# Designing a minibinder for an Arm DNA-binding domain-containing protein

Target, from Pseudomonadota: MRLTDIAVKNAKPSEKPTKISDGKGLYLLVHPNGSKYWQAAYRFDGKQKVYSIGTYPAVSLAEARTSLLEMKSLLASGIDPLQQKRL

Starting binder: DEEEEEVDEMILEYMKMRRGEFEGLEYDEEKNSIKKENKFAEEFYERFRKRVLKRVKGINSTKAKYIIMFDVFNEVKEEIEKEIEEEERRRQ

Modelled complex:
Amino acid sequence: MRLTDIAVKNAKPSEKPTKISDGKGLYLLVHPNGSKYWQAAYRFDGKQKVYSIGTYPAVSLAEARTSLLEMKSLLASGIDPLQQKRL
Amino acid sequence: DEEEEEVDEMILEYMKMRRGEFEGLEYDEEKNSIKKENKFAEEFYERFRKRVLKRVKGINSTKAKYIIMFDVFNEVKEEIEKEIEEEERRRQ
């Protein structure tokens, strides 16, 4: 089941860093200090990679999903999103 | 020692979570280890590990150790990225 805005807002830090999935490779990383990050796991050229989208709440759930779609568009075009971001 | 081994396992877990934030750091699922694919990734990992081991010495709290890893990761990432930019500038 995908995340809701309430679930993201109420996500609590624990003793260890945790990942809470929204599906399709998008997840919220909740750090023990309370920081929340949007990241997207993907594969390129047979390698597992992680694309950093941004920090919650500056980046909302809806905005993170939009960024995921943009990242996947680059993948469909044969472009590694991490290399595009570095340029 | 036993403390160092525990911290190395925590480092592995932490690096698995953040590996894609730095090019060349990859997780090898078959070996359950962090693969360093270039010299900057090797330097990143070694600097991170050494600094973490120094700062967590004598600390028993798992939460505190992960917070230290968060701080050190960000520090080392910024340092190495600046070094990469400087090297690229010198090549021009």

All structures here are computed models, and every binding outcome is a prediction drawn from them, not a measurement.

## Lysine 63 to histidine

The calculation is indifferent to this swap in the binder's third helix. Lys63 rests against target Glu15 and Pro32, while histidine keeps only Pro32. New contacts elsewhere may offset the loss. The starting design remains the running best.

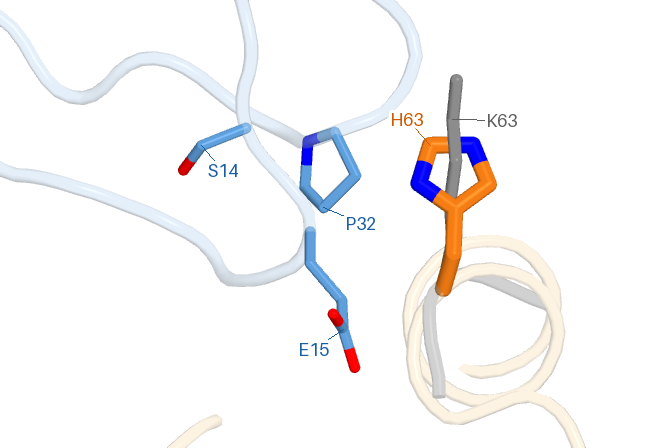
Lysine 63 to histidine near target Glu15 and Pro32, with the old side chain gray, the new one orange and target residues blue. Dashes in these pictures mark polar contacts in a single prediction; only those that persist from model to model count as bonds in the text.

## Glycine 20 to isoleucine

This variant is disfavored by the calculation. Gly20, in the binder's first helix, only grazes target Val50 and Leu82, and with isoleucine the binder cannot be placed reliably. A branched side chain may not fit here.

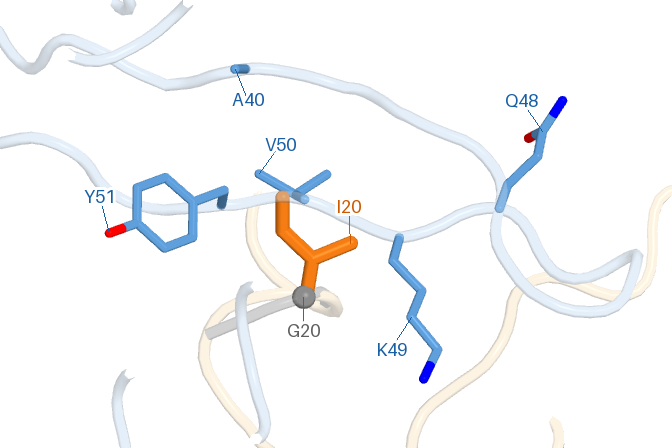
Glycine 20 to isoleucine, laid onto the earlier pose near target Gln48, Lys49 and Val50.

## Methionine 17 to leucine, arginine 18 to methionine, glycine 20 to proline

The calculation strongly favors these first-helix swaps, and the variant becomes the running best. Leu17 keeps methionine's contacts with target Pro17, Lys19 and Leu29, adding a backbone hydrogen bond to target Gln39. Met18 lies against target Tyr37, where arginine had no lasting partner. Pro20 meets target Gln39, Val50 and Ser52.

Binder Glu21 also gains target Tyr37 and Ser52, while binder Glu37 loses its salt bridge to target Lys47. Better nonpolar packing is a plausible cause, but this variant cannot apportion the credit.

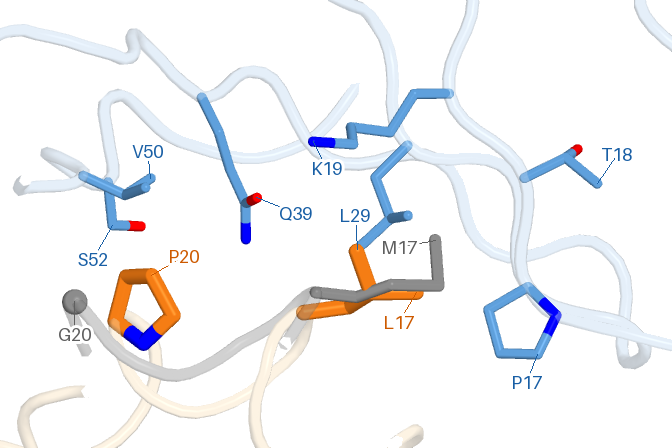
Methionine 17 to leucine and glycine 20 to proline, with target Pro17, Lys19, Leu29, Gln39, Val50 and Ser52.

## Proline 20 to valine, glutamate 26 to lysine, glutamate 37 to threonine

Together these swaps are disfavored. Val20 loses proline's contacts, and Lys26, in the binder's first strand, brings positive charge near target Arg86. In a binder loop, Thr37 gives up glutamate's salt bridge to that same arginine. Binder Tyr14 also leaves target Pro17 and His31. Any of these changes could contribute.

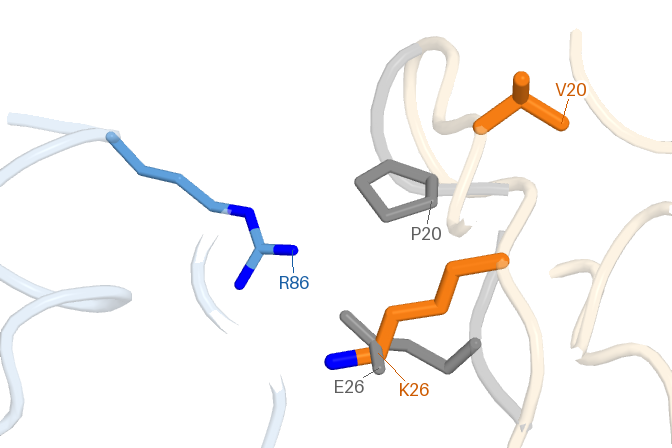
Proline 20 to valine and glutamate 26 to lysine, with target Arg86 and the old binder laid onto the new pose.

## Tyrosine 66 to tryptophan

The calculation strongly disfavors this third-helix swap. Both rings lie against target Lys16, Pro17 and Pro32, so the contacts do not explain the result. The larger indole may simply fit less well.

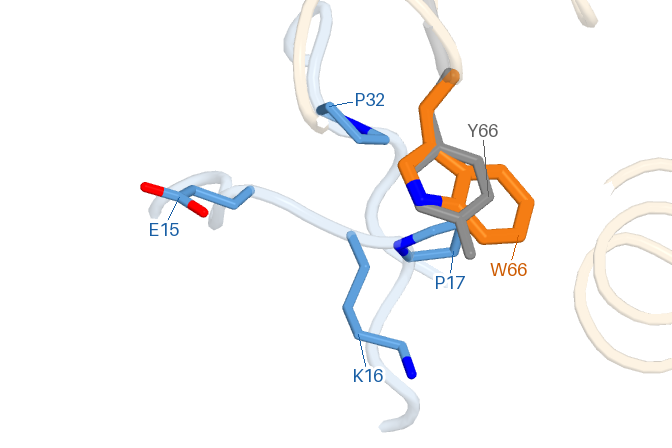
Tyrosine 66 to tryptophan beside target Lys16, Pro17 and Pro32.

## Lysine 35 to valine

This swap is favored, and Val35 joins the running best. Neither residue, in the binder's second strand, makes lasting contact with the target. Valine's branched side chain suits strands, so it may steady the binder's own fold.

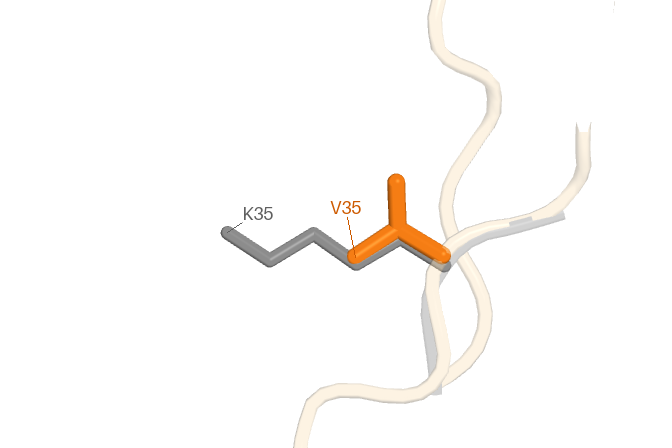
Lysine 35 to valine, with no target residue close enough to draw.

## Glutamate 21 to asparagine

The variant is heavily disfavored. From the first helix, Glu21 leans on target Tyr37 and hydrogen-bonds to target Gln39 and Ser52. Asparagine, shorter and neutral, keeps none of this, and binder Tyr14 loses its hold too. Glutamate's reach and hydrogen-bond-accepting tip both seem to matter.

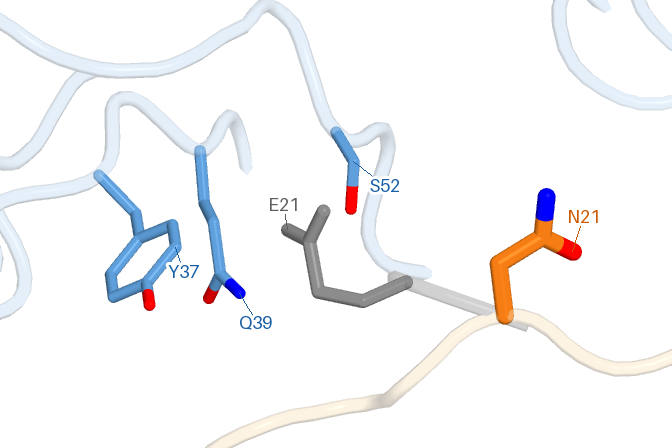
Glutamate 21 to asparagine, with target Tyr37, Gln39 and Ser52.

## Leucine 17 to arginine, glutamate 26 to glutamine, glutamate 29 to arginine

The calculation strongly disfavors this combination and finds no dependable placement for it. Binder Glu26 and the loop residue Glu29 only brush the target, whereas Leu17 nestles against target Pro17, Lys19 and Leu29. Putting positive charge in that largely nonpolar patch is a likely problem, though the swaps are not separated.

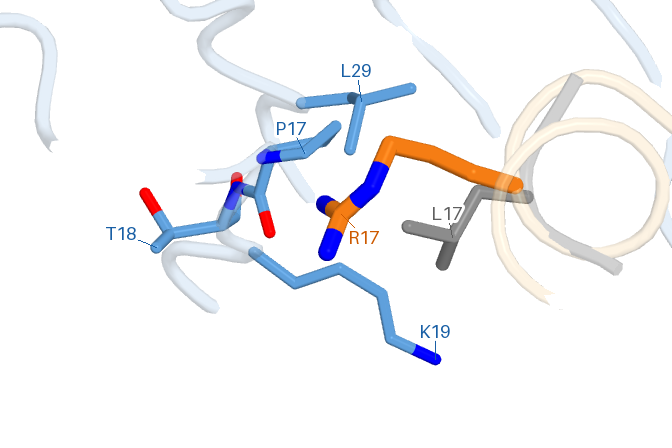
Leucine 17 to arginine, laid onto the earlier pose near target Pro17, Lys19 and Leu29.

## Glutamate 21 to arginine

This charge reversal is strongly disfavored. Arginine loses glutamate's hydrogen bonds and its contact with target Tyr37, merely skimming target Ser52 and Leu82. Its tip donates hydrogen bonds where glutamate accepts them, so length alone appears insufficient.

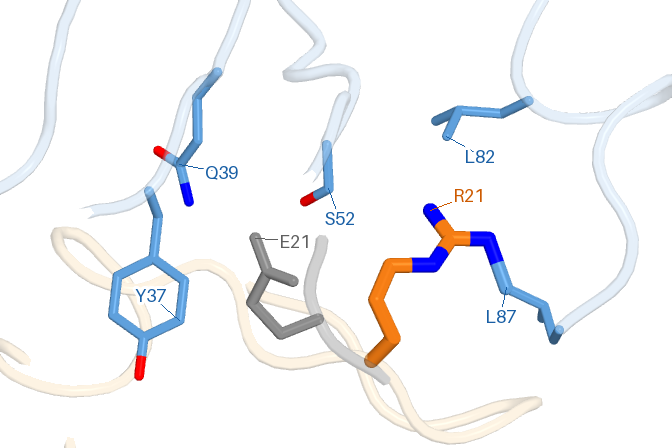
Glutamate 21 to arginine among target Tyr37, Gln39, Ser52 and Leu82.

## Proline 20 to tyrosine

The calculation disfavors this swap by a wide margin. Proline sits against target Gln39, Val50 and Ser52, but tyrosine yields no trustworthy binding arrangement. As with isoleucine, crowding is a reasonable inference.

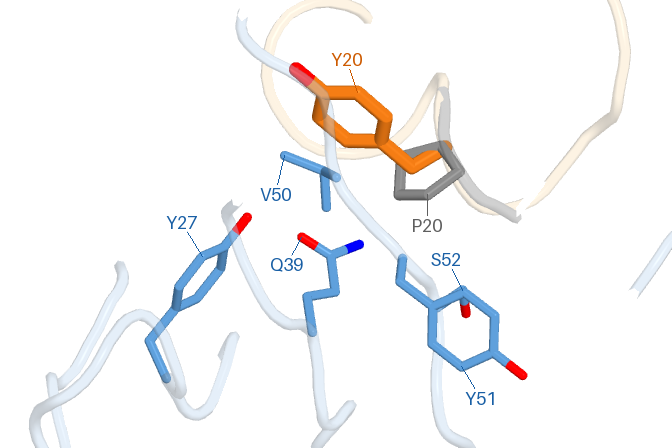
Proline 20 to tyrosine near target Gln39, Val50 and Ser52.

## Proline 20 to glycine

Restoring glycine is strongly favored, giving a new running best. Gly20 makes only faint contact with target Val50 and Ser52, yet other binder residues gain partners. Met18 reaches target His31, Arg19 hydrogen-bonds to the backbone of target Gln48, and Glu29 forms a salt bridge with target Arg43. Binder Tyr14 loses its hydrogen bond to His31.

Having no side chain may let the helix settle closer. The earlier three-swap gain therefore probably came from Leu17, Met18 or both.

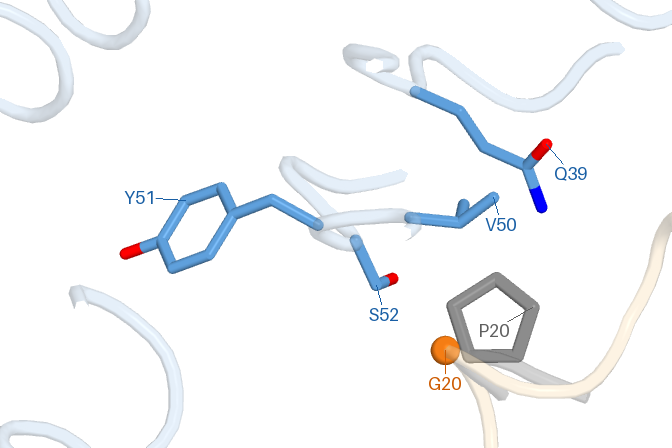
Proline 20 to glycine, with target Gln39, Val50 and Ser52.

## Glutamate 37 to lysine

The calculation has no real preference here, so the binder keeps Glu37. Lysine forfeits the salt bridge to target Arg86 and approaches the like-charged target Lys47. Charges on this loop may be exposed enough for water to screen them.

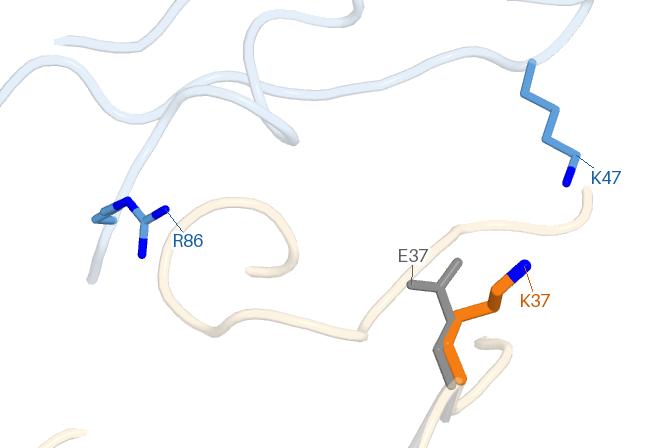
Glutamate 37 to lysine near target Lys47 and Arg86.

## Glutamate 21 to arginine, with glycine at 20

In this background the swap is again strongly disfavored. Arginine now retains contact with target Tyr37 but still lacks the hydrogen bonds to target Gln39 and Ser52. That points to the polar partners as the important ones.

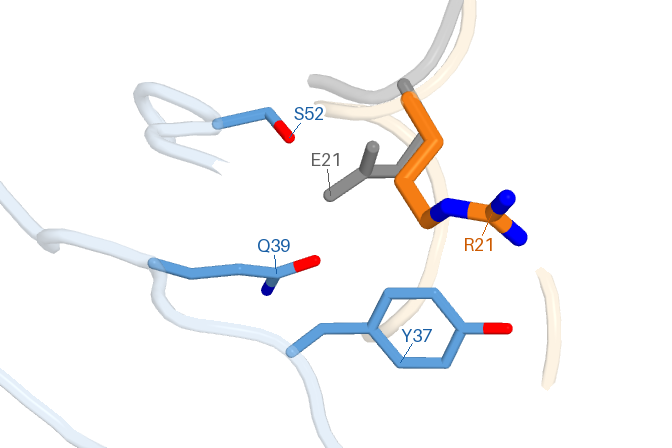
Glutamate 21 to arginine, with target Tyr37, Gln39 and Ser52.

## Tyrosine 14 to phenylalanine, arginine 19 to lysine, glutamate 23 to alanine

These swaps are heavily disfavored, and the modeled placement becomes uncertain. In the running best's first helix, Tyr14 rests on target Pro17 and His31, while Arg19 engages target Gln48 and Val50. In the following loop, Glu23 pairs with target Arg86. The variant removes a hydroxyl, a guanidinium group and a carboxylate at once, so no single loss can be blamed.

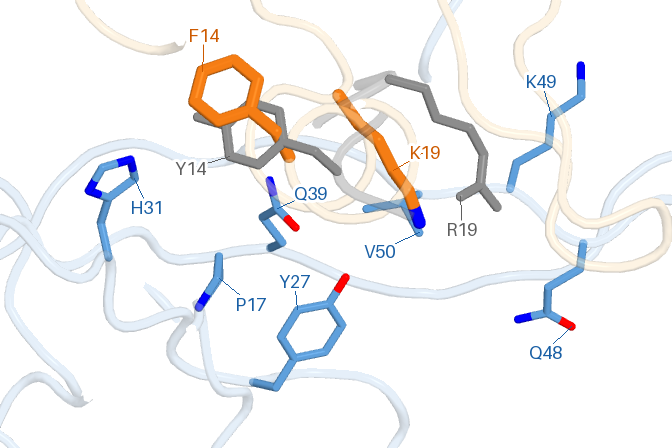
Tyrosine 14 to phenylalanine and arginine 19 to lysine, with target Pro17, His31, Gln48 and Val50.

## Leucine 17 to valine

The calculation strongly disfavors valine. It keeps target Pro17, Leu29 and the backbone hydrogen bond to Gln39, but no longer reaches target Lys19. Binder Met18 also loses target His31. Valine probably underfills the patch, and it suits helices less well than leucine.

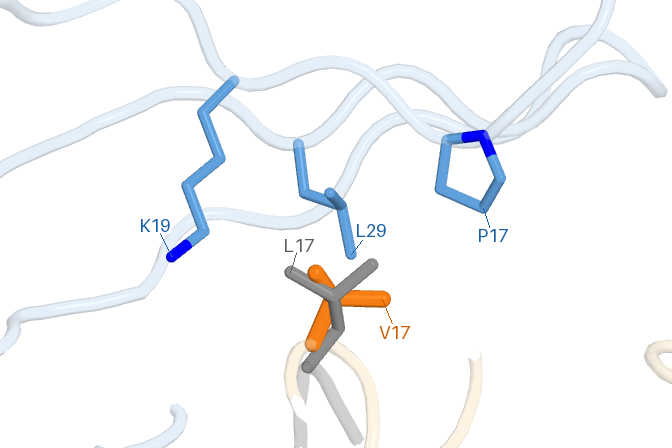
Leucine 17 to valine against target Pro17, Lys19 and Leu29.

## Leucine 17 to phenylalanine, glutamate 37 to alanine, lysine 63 to asparagine

This variant is strongly disfavored. Phe17 keeps leucine's partners, Ala37 loses target Arg86, and Asn63 loses target Pro32. Binder Met18, Arg19 and Ile67 also shed contacts. Since other swaps at 37 and 63 were neutral alone, phenylalanine's bulk is the leading suspect, though it is not isolated.

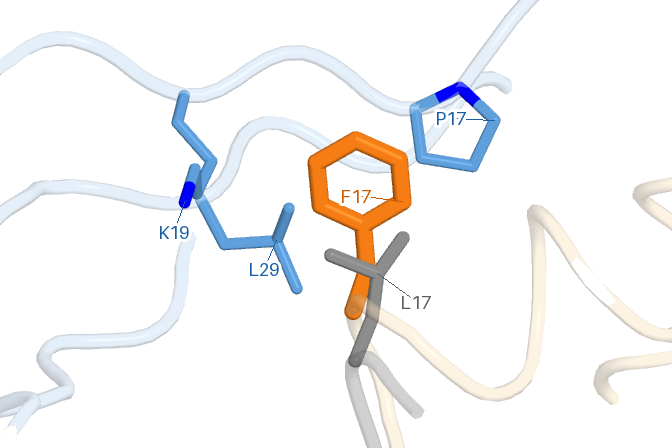
Leucine 17 to phenylalanine against target Pro17, Lys19 and Leu29.

## The final design

The overall best is the variant that restores Gly20. It differs from the start by Leu17, Met18 and Val35, is strongly favored over it, and has a confidently predicted interface.

Final binder: DEEEEEVDEMILEYMKLMRGEFEGLEYDEEKNSIVKENKFAEEFYERFRKRVLKRVKGINSTKAKYIIMFDVFNEVKEEIEKEIEEEERRRQ

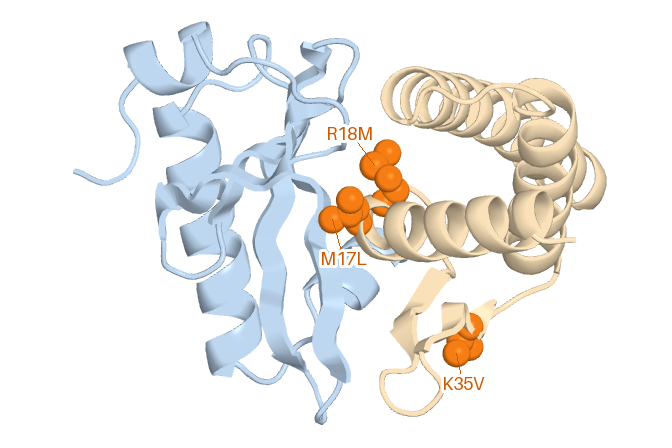
The final complex, with the target pale blue, the binder pale orange and side chains that differ from the start as orange spheres.

## What this target wants

In the binder's first helix, the predictions favor a medium-sized nonpolar leucine at 17 against target Pro17, Lys19 and Leu29, together with methionine at 18 against target His31 and Tyr37. They favor glycine at 20 to leave room, and glutamate at 21 to hydrogen-bond with target Gln39 and Ser52. Binder Tyr14, Arg19 and Glu23 are worth keeping, though they were tested only together.

In the third helix, tyrosine is preferred at 66, against target Lys16, Pro17 and Pro32. Binder Ile67 and Phe70 add nonpolar contact but were never varied. Away from the interface, valine is favored at 35, while 37 and 63 each tolerate a substitution.

The predictions argue against bulk at binder position 20, asparagine or arginine at 21, tryptophan at 66, and valine at 17, where arginine and phenylalanine are probably poor choices too.